The target is a protein from Bacillota that contains a peptidase C39-like domain, and the sequence here may be just one domain of it. The site is a patch of aromatic and aliphatic side chains on helices, strands and loops, bordered by charged residues.

Target sequence: MYKNYFISQNDQSFYPESACGIACLSMLLKYHQIAGYDNFEKLAKELNFNVSPEEKGYDNDDMKCGTYPEDIFKYFTKNNINFRMSFYDDEWKDSLKKSPVMVMMTGNEEEFGLRNSHWVLLVKRDKDFFTYLDPYETMISNNYVKHIWSGDFRKYYTGIACQVIKCNWNQCLSTKPNRTAIGGNYE

Starting sequence of the 66-residue minibinder: GKASRIVAVLITLLYAKENGSMSEDDIKKIARNALKQLRKNRDKLKKYLSEEEIDEIEKMLEELAS

The predicted pose of the binder on its target:
Amino acid sequence: MYKNYFISQNDQSFYPESACGIACLSMLLKYHQIAGYDNFEKLAKELNFNVSPEEKGYDNDDMKCGTYPEDIFKYFTKNNINFRMSFYDDEWKDSLKKSPVMVMMTGNEEEFGLRNSHWVLLVKRDKDFFTYLDPYETMISNNYVKHIWSGDFRKYYTGIACQVIKCNWNQCLSTKPNRTAIGGNYE
Amino acid sequence: GKASRIVAVLITLLYAKENGSMSEDDIKKIARNALKQLRKNRDKLKKYLSEEEIDEIEKMLEELAS
């Protein structure tokens, strides 16, 4: 069932080296059947995507790379998508059964920069491990479903995550809601 | 300074406050969490930010958390 919404950064014929955030956001939108998931270049533009230095061919110390949490927040806000964004918490863990969560991971626990981070999509929580989709792997490789022990997850999880949440209206047959982002309550 | 996670959090909170896209309680909660992380990891943050930048970020987060 994961194949129904898996999207690889390496399957898009687009600057793949830093595109993990675009791919994770696209997977999250596709899971929820939200428009925009099928146009990777347009999504990249809306996310203020930063092409990697290697793909641009420059060596400036101020080089940005990838997709930043503030641009994800702005994207969901501007598009009236109901969402939760975590900063230094894991409050999403009990709602993972309702929706995947894109989480920012680091390859080095001593690393606090945005440039050396990797976005993956968490899809399942078990007692001892999480299951996630890694957008770096291709669909054809069939190796995009991965597992991480809970102890290792805590070690490499940056505390930054994003999850689409159901609107109070959307389990009913109402029209598209107009709502304030996080924490809005419509009566 | 160089792009860092704490700066991304601050930029997000300032945007959310300006646009009314996050409740004041949520802004305060996130700012407090970010302050804990900044204070815990201050020495490691010097790799990305000057002492003056870290002090300014701390002051801005304290204002948001108040």
């Amino acid at each position: 069932m994961y194949k129904n919404y898996f999207i690889s950064q390496n399957d898009q014929s687009f600057y793949p080296e830093s595109a993990c955030g675009i791919a994770c956001l696209s997977m999250l939108l596709k899971y929820h059947q939200i428009a925009g998931y099928d146009n990777f270049e347009k999504l990249a533009k809306e996310l203020n995507f930063n092409v990697s230095p290697e793909e641009k061919g420059y060596d400036n110390d101020d080089m940005k790379c990838g997709t930043y949490p503030e641009d994800i927040f702005k994207y969901f806000t501007k598009n009236n998508i109901n969402f939760r964004m975590s900063f230094y918490d894991d409050e999403w863990k009990d709602s993972l059964k309702k929706s995947p969560v894109m989480v920012m991971m680091t390859g080095n626990e001593e690393e606090f920069g945005l440039r050396n981070s990797h976005w993956v999509l968490l899809v399942k929580r078990d007692k001892d491990f999480f299951t996630y989709l890694d957008p770096y792997e291709t669909m054809i490789s069939n190796n995009y479903v991965k597992h991480i022990w809970s102890g290792d997850f805590r070690k490499y999880y940056t505390g930054i995550a994003c999850q689409v949440i159901k609107c109070n209206w959307n389990q009913c047959l109402s029209t598209k809601p107009n709502r304030t982002a996080i924490g809005g309550n419509y009566e | 300074g160089k792009a860092s996670r704490i700066v991304a959090v601050l930029i997000t909170l300032l945007y959310a406050k300006e646009n009314g896209s996050m409740s004041e309680d949520d802004i305060k909660k996130i700012a407090r969490n970010a302050l804990k992380q900044l204070r815990k990891n201050r020495d490691k943050l010097k790799k990305y930010l000057s002492e003056e930048e870290i002090d300014e970020i701390e002051k801005m987060l304290e204002e948001l958390a108040s």

All structures and effects on binding described here come from computer prediction, with no laboratory measurement behind them. Each step edits the baseline, the best design so far, and is compared with it.

## Step 1: Position 5

In the binder's first helix, R5 lies against target M104, F112, L114, T158 and I160 and hydrogen bonds to the backbone of E111 and G113. What does reversing its charge with R5->D do?

Predicted affinity falls, and the baseline stays. D5 touches only G113, L114 and I160, and binder Y48 loses contacts with the same loop. A short acid probably fits poorly among nonpolar side chains and backbone carbonyls.

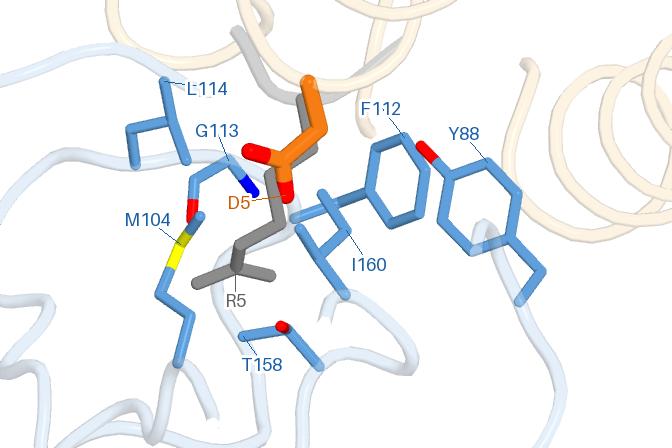
R5->D near target M104, F112, L114 and I160, with the old side chain gray, the new one orange and target residues blue. Here and below, any dashes link polar atoms that lie close in one sampled model; the discussion ignores those that don't recur across predictions.

## Step 2: Positions 16 and 48

Binder A16 rests on target F73, while Y48, in the second helix, hydrogen bonds to and lies along target E111 to G113. How does A16->S/Y48->W fare?

Predicted affinity falls sharply, and both edits are dropped. The model finds no reliable placement for the binder, so there are no contacts to interpret. A hydroxyl against F73 may be costly, but this pair cannot separate the edits.

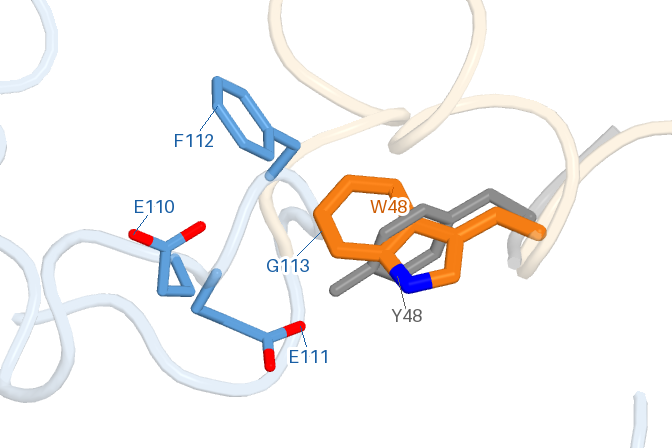
Y48->W, overlaid on the baseline pose, beside target E110 to G113.

## Step 3: Positions 8 and 48

Binder A8 touches target P69, and Y48 still lies along E111 to G113. What comes of A8->S/Y48->W?

Predicted affinity rises, and both edits enter the baseline. S8 keeps P69 and adds a hydrogen bond to target E70, while W48 covers the loop without tyrosine's hydrogen bonds. Either could be responsible. Since tryptophan is acceptable here, suspicion for step 2 leans toward A16->S.

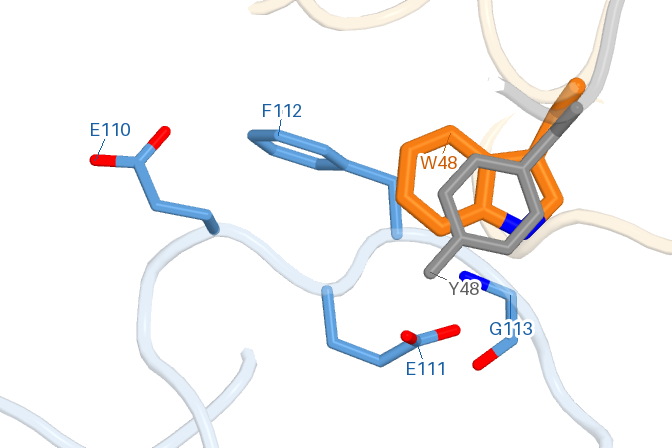
Y48->W beside target E110, E111, F112 and G113.

## Step 4: Positions 30 and 41

On the binder's second helix, I30 contacts target F87 and I182, and N41 contacts F112. Does I30->L/N41->M matter?

Predicted affinity is about level, so the baseline stands. L30 keeps only F87, M41 finds no lasting partner, and binder L13 now reaches F87. Small gains may offset small losses.

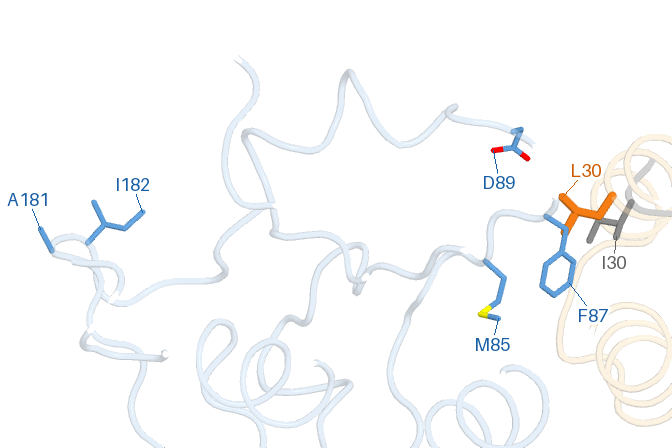
I30->L near target M85, F87 and I182.

## Step 5: Position 5

Binder R5 retains its nonpolar contacts and backbone hydrogen bonds, and now also bonds to target S117. Where does R5->L take the design?

There is little change in predicted affinity, and arginine stays. L5 gives up the hydrogen bonds but nestles against target Y88, M104, L114 and I160. Set beside the aspartate, this suggests that nonpolar contact supplies much of this position's value.

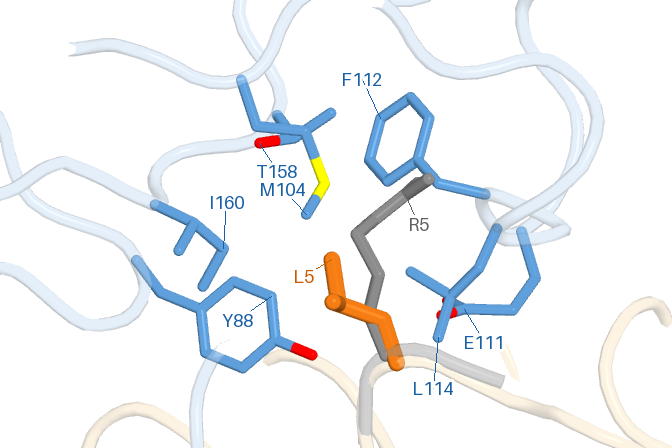
R5->L among target Y88, M104, L114 and I160.

## Step 6: Position 15

The ring of binder Y15 lies against F73 and K74 on a target helix. What follows from Y15->G?

Predicted affinity falls steeply, and the edit is discarded. G15 only grazes F73. Losing the ring's broad surface is the likely cause, and glycine may also loosen the binder's helix.

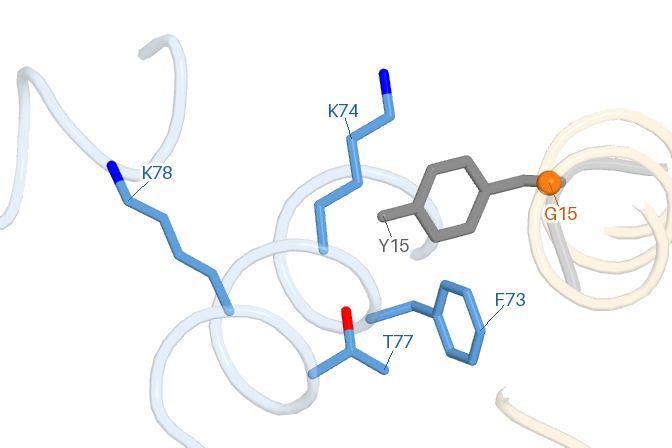
Y15->G opposite target F73, K74, T77 and K78.

## Step 7: Positions 37 and 45

In the second helix, binder Q37 touches target Y88, and L45 touches F112. How does Q37->R/L45->F compare?

It is set aside, because predicted affinity falls. R37 keeps Y88 and forms a salt bridge with target E111, while F45 moves from F112 to E111. Binder A3 and R5 lose backbone hydrogen bonds to that loop, so the larger side chains may disturb more than they add.

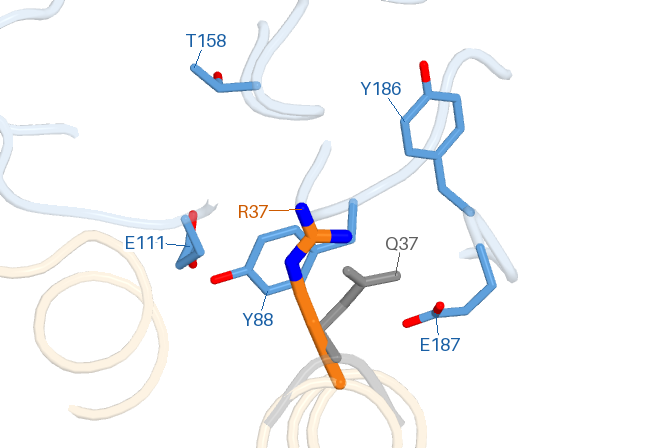
Q37->R near target Y88, E111 and Y186.

## Step 8: Positions 11 and 36

Binder I11 sits against target E70, whereas K36 has no regular partner on the target. What is the effect of I11->K/K36->R?

Predicted affinity rises, and the pair is carried forward. K11 lies along target Y58 and E70 and hydrogen bonds to the backbone of K56, while R36 remains unengaged. A lysine plausibly suits this acidic edge better than isoleucine, although it is not tested alone.

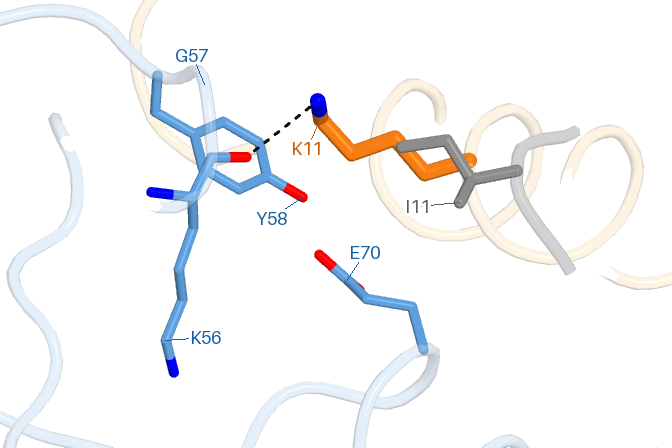
I11->K beside target K56, Y58 and E70.

## Step 9: Positions 11 and 12

Next to binder K11, with its contacts to target K56, Y58 and E70, T12 fits against E70, F73 and F87. What happens with K11->A/T12->N?

A large fall in predicted affinity leaves the baseline in place. No dependable bound arrangement emerges. Removing lysine's reach and placing a polar amide against aromatic rings could each contribute.

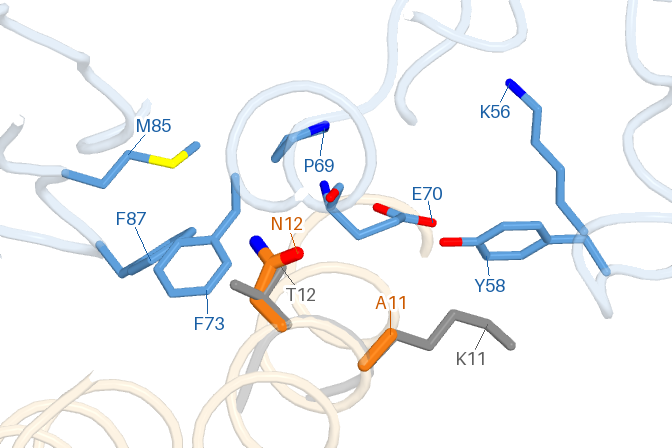
K11->A/T12->N, overlaid on the baseline pose, near target Y58, E70, F73 and F87.

## Step 10: Positions 33 and 34

Binder N33 hydrogen bonds to the backbone of target F87, and A34 touches Y88. How does the site respond to N33->D/A34->E?

Predicted affinity falls, so neither is kept. The binder shifts, and although E34 hydrogen bonds to Y88, D33 loses hold of the target. Aspartate lacks asparagine's hydrogen bond donor, and added negative charge may be unwelcome near target D89.

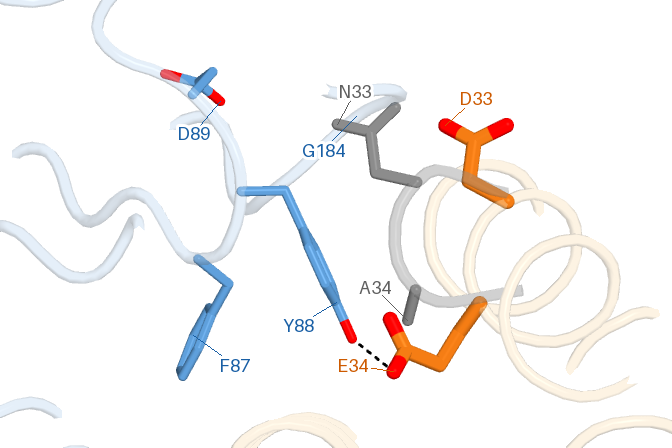
N33->D/A34->E beside target F87, Y88 and D89.

## Step 11: Positions 12 and 33

Binder T12 meets target E70, F73 and F87, and N33 bonds to the F87 backbone. What does T12->S/N33->I bring?

The baseline holds, as predicted affinity falls. S12 keeps the two rings but loses E70, and I33 trades the hydrogen bond for contact with target Y88. The missing methyl group, the missing bond or both may account for this.

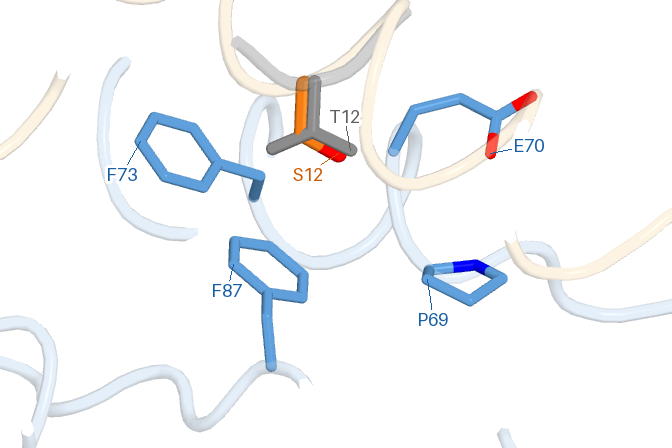
T12->S near target P69, E70, F73 and F87.

## Step 12: Positions 5 and 8

Binder R5 spans target M104, F112, T158 and I160, while S8 touches P69 and hydrogen bonds to E70. What results from R5->L/S8->L?

Predicted affinity falls a long way, and the pair is dropped. In a shifted pose, L5 touches target L114, T158 and I160, and L8 meets Y58, M63, Y68 and P69 without the E70 bond. Leucine at 5 made little difference on an earlier baseline, so bulk at 8 is the likelier problem.

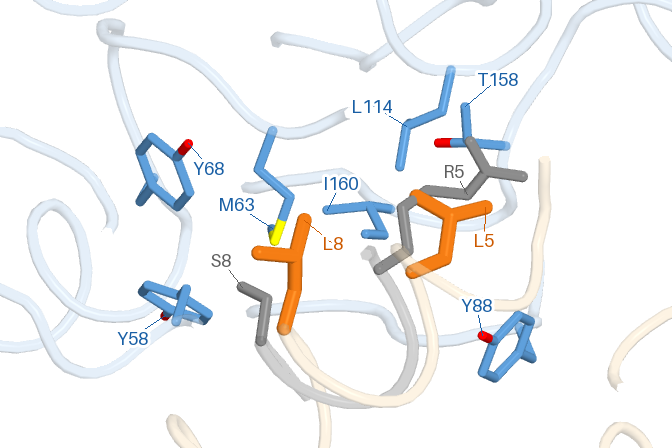
R5->L/S8->L among target Y58, M63, Y68, L114 and I160.

## Step 13: Positions 8 and 41

Binder S8 adjoins target P69 and E70, and N41 touches F112. How does S8->D/N41->Q turn out?

The fall in predicted affinity is large, and the baseline is unchanged. The binder moves, D8 keeps only P69, and Q41 has no stable contact. Position 41 lost its contact in step 4 without evident cost, which points toward repulsion between D8 and target E70.

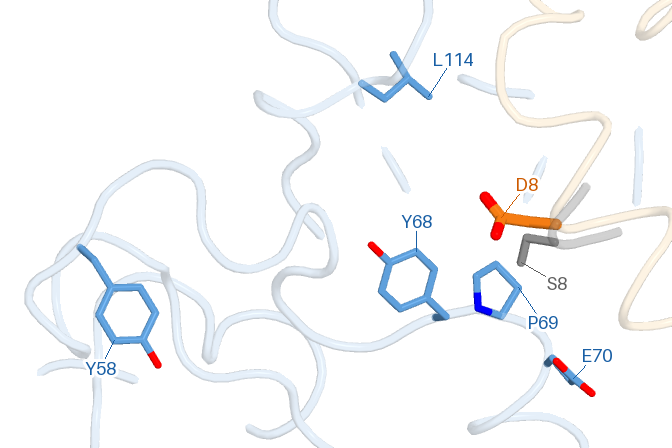
S8->D near target Y58, P69 and E70.

## Step 14: Position 12

Binder T12 presents both a methyl and a hydroxyl where target E70, F73 and F87 meet. What does T12->V do?

Predicted affinity holds roughly steady, and threonine is retained. V12 touches the same residues. Valine has nearly the same outline, so a compact branched shape seems to matter more than the hydroxyl.

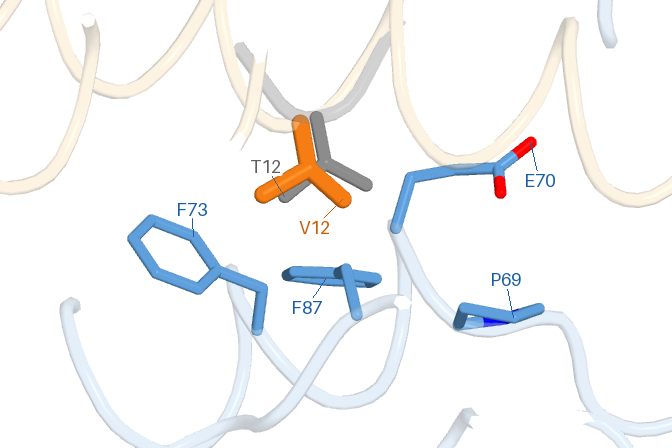
T12->V against target E70, F73 and F87.

## Step 15: Positions 3 and 12

Binder A3 touches target Y58 and L114, pairing backbones with the latter, and T12 sits by E70, F73 and F87. What about A3->Y/T12->W?

Predicted affinity falls, and both edits are left behind. The pose changes: Y3 reaches target K64, Y68 and E70, while W12 leaves F87 for M85 and S86, keeping E70 and F73. The large rings probably force the helix to sit differently.

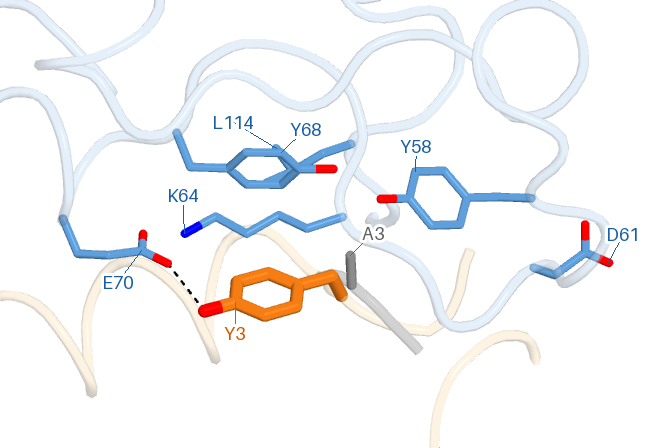
A3->Y near target Y58, K64, Y68, E70 and L114.

## Step 16: Position 9

Binder V9 presses against target F87 and Y88. Where does V9->A lead?

Predicted affinity rises, making this the new baseline. A9 touches only F87, and the binder resettles, with G1 hydrogen bonding to target D62 and K2 leaving the like charge of R115 for a salt bridge with E187. This single edit earns the credit, perhaps because a smaller side chain lets the helix seat more comfortably.

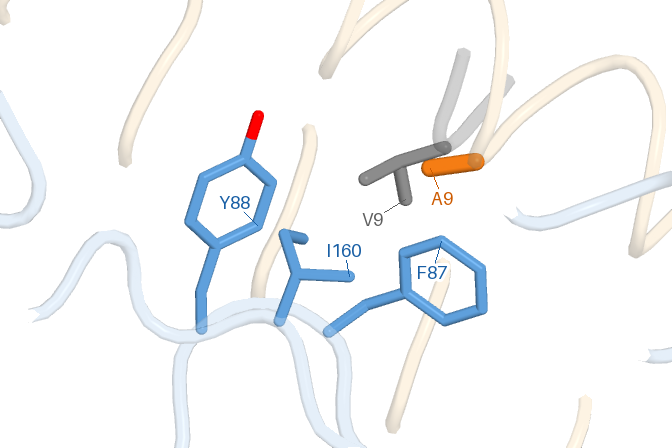
V9->A beside target F87, Y88 and I160.

## Step 17: Position 5

Binder R5 now lies on target M104, T158 and I160 and hydrogen bonds to the E187 backbone. What does R5->T change?

Predicted affinity falls, so R5 remains. T5 hydrogen bonds to target Y88 and touches I160, but the binder shifts and K2 loses E187. Like aspartate, threonine may offer too little nonpolar reach compared with arginine or leucine.

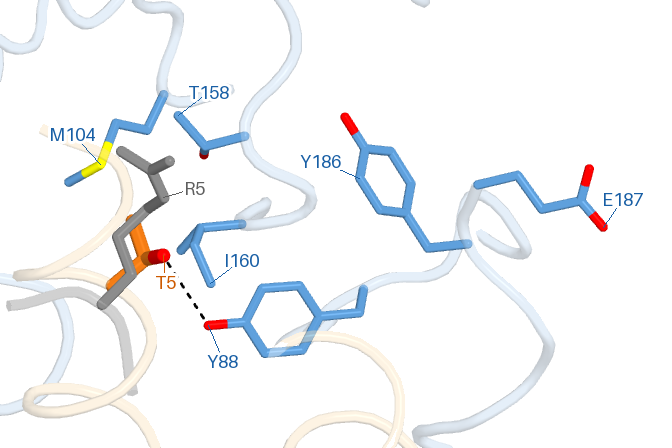
R5->T among target Y88, M104, I160 and E187.

## Step 18: Position 48

In this pose, binder W48 rests on target N60 and D62, with its backbone hydrogen bonded to N60. How does W48->K fare?

Predicted affinity is essentially unchanged, and tryptophan stays. K48 touches only D62, while binder S4 gains hydrogen bonds to target D61 and D62. The ring appears dispensable at this polar rim.

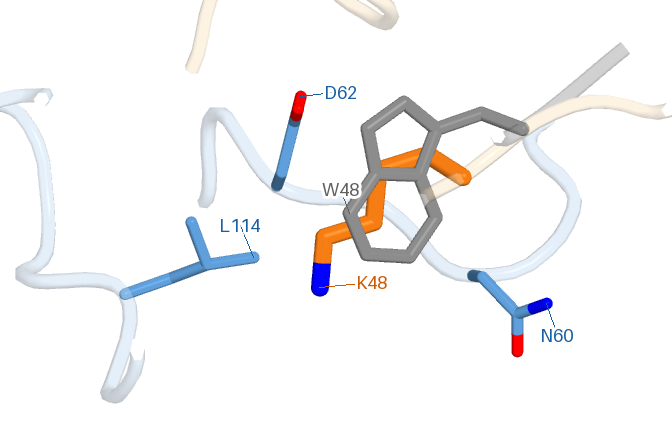
W48->K near target N60, D62 and L114.

## What the target wants

The best design comes from step 16 and carries A8->S/V9->A/I11->K/K36->R/Y48->W. Its predicted affinity is far above that of the start, and its interface is modelled with confidence.

Final sequence: GKASRIVSALKTLLYAKENGSMSEDDIKKIARNALRQLRKNRDKLKKWLSEEEIDEIEKMLEELAS

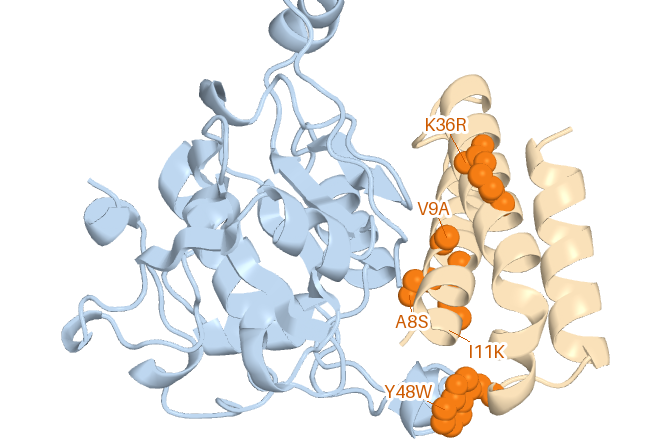
The final complex, with the target pale blue, the binder pale orange and side chains that differ from the start as orange spheres.

The predictions favor a first helix that fits closely against target F73 and F87. On the binder, that means alanine at 9, compact threonine or valine at 12, a broad side chain such as tyrosine at 15, and probably alanine at 16. Position 5 does best with nonpolar reach toward target M104 and I160, supplied by arginine or, in an earlier pose, leucine.

Around this core, the predictions favor polar partners, with less certainty because these positions were changed in pairs. Binder S8 hydrogen bonds to target E70, K11 reaches along Y58 and E70 to the K56 backbone, and N33 bonds to the F87 backbone. Binder positions 30, 41 and 48 appear more forgiving.

The changes to avoid are short polar residues at 5 and glycine at 15 and, judging from paired edits, bulk at 3, 8 or 12 and acids at 8, 33 or 34. An added salt bridge or a larger ring does not by itself raise predicted affinity, and the fit of the whole helix appears to matter more.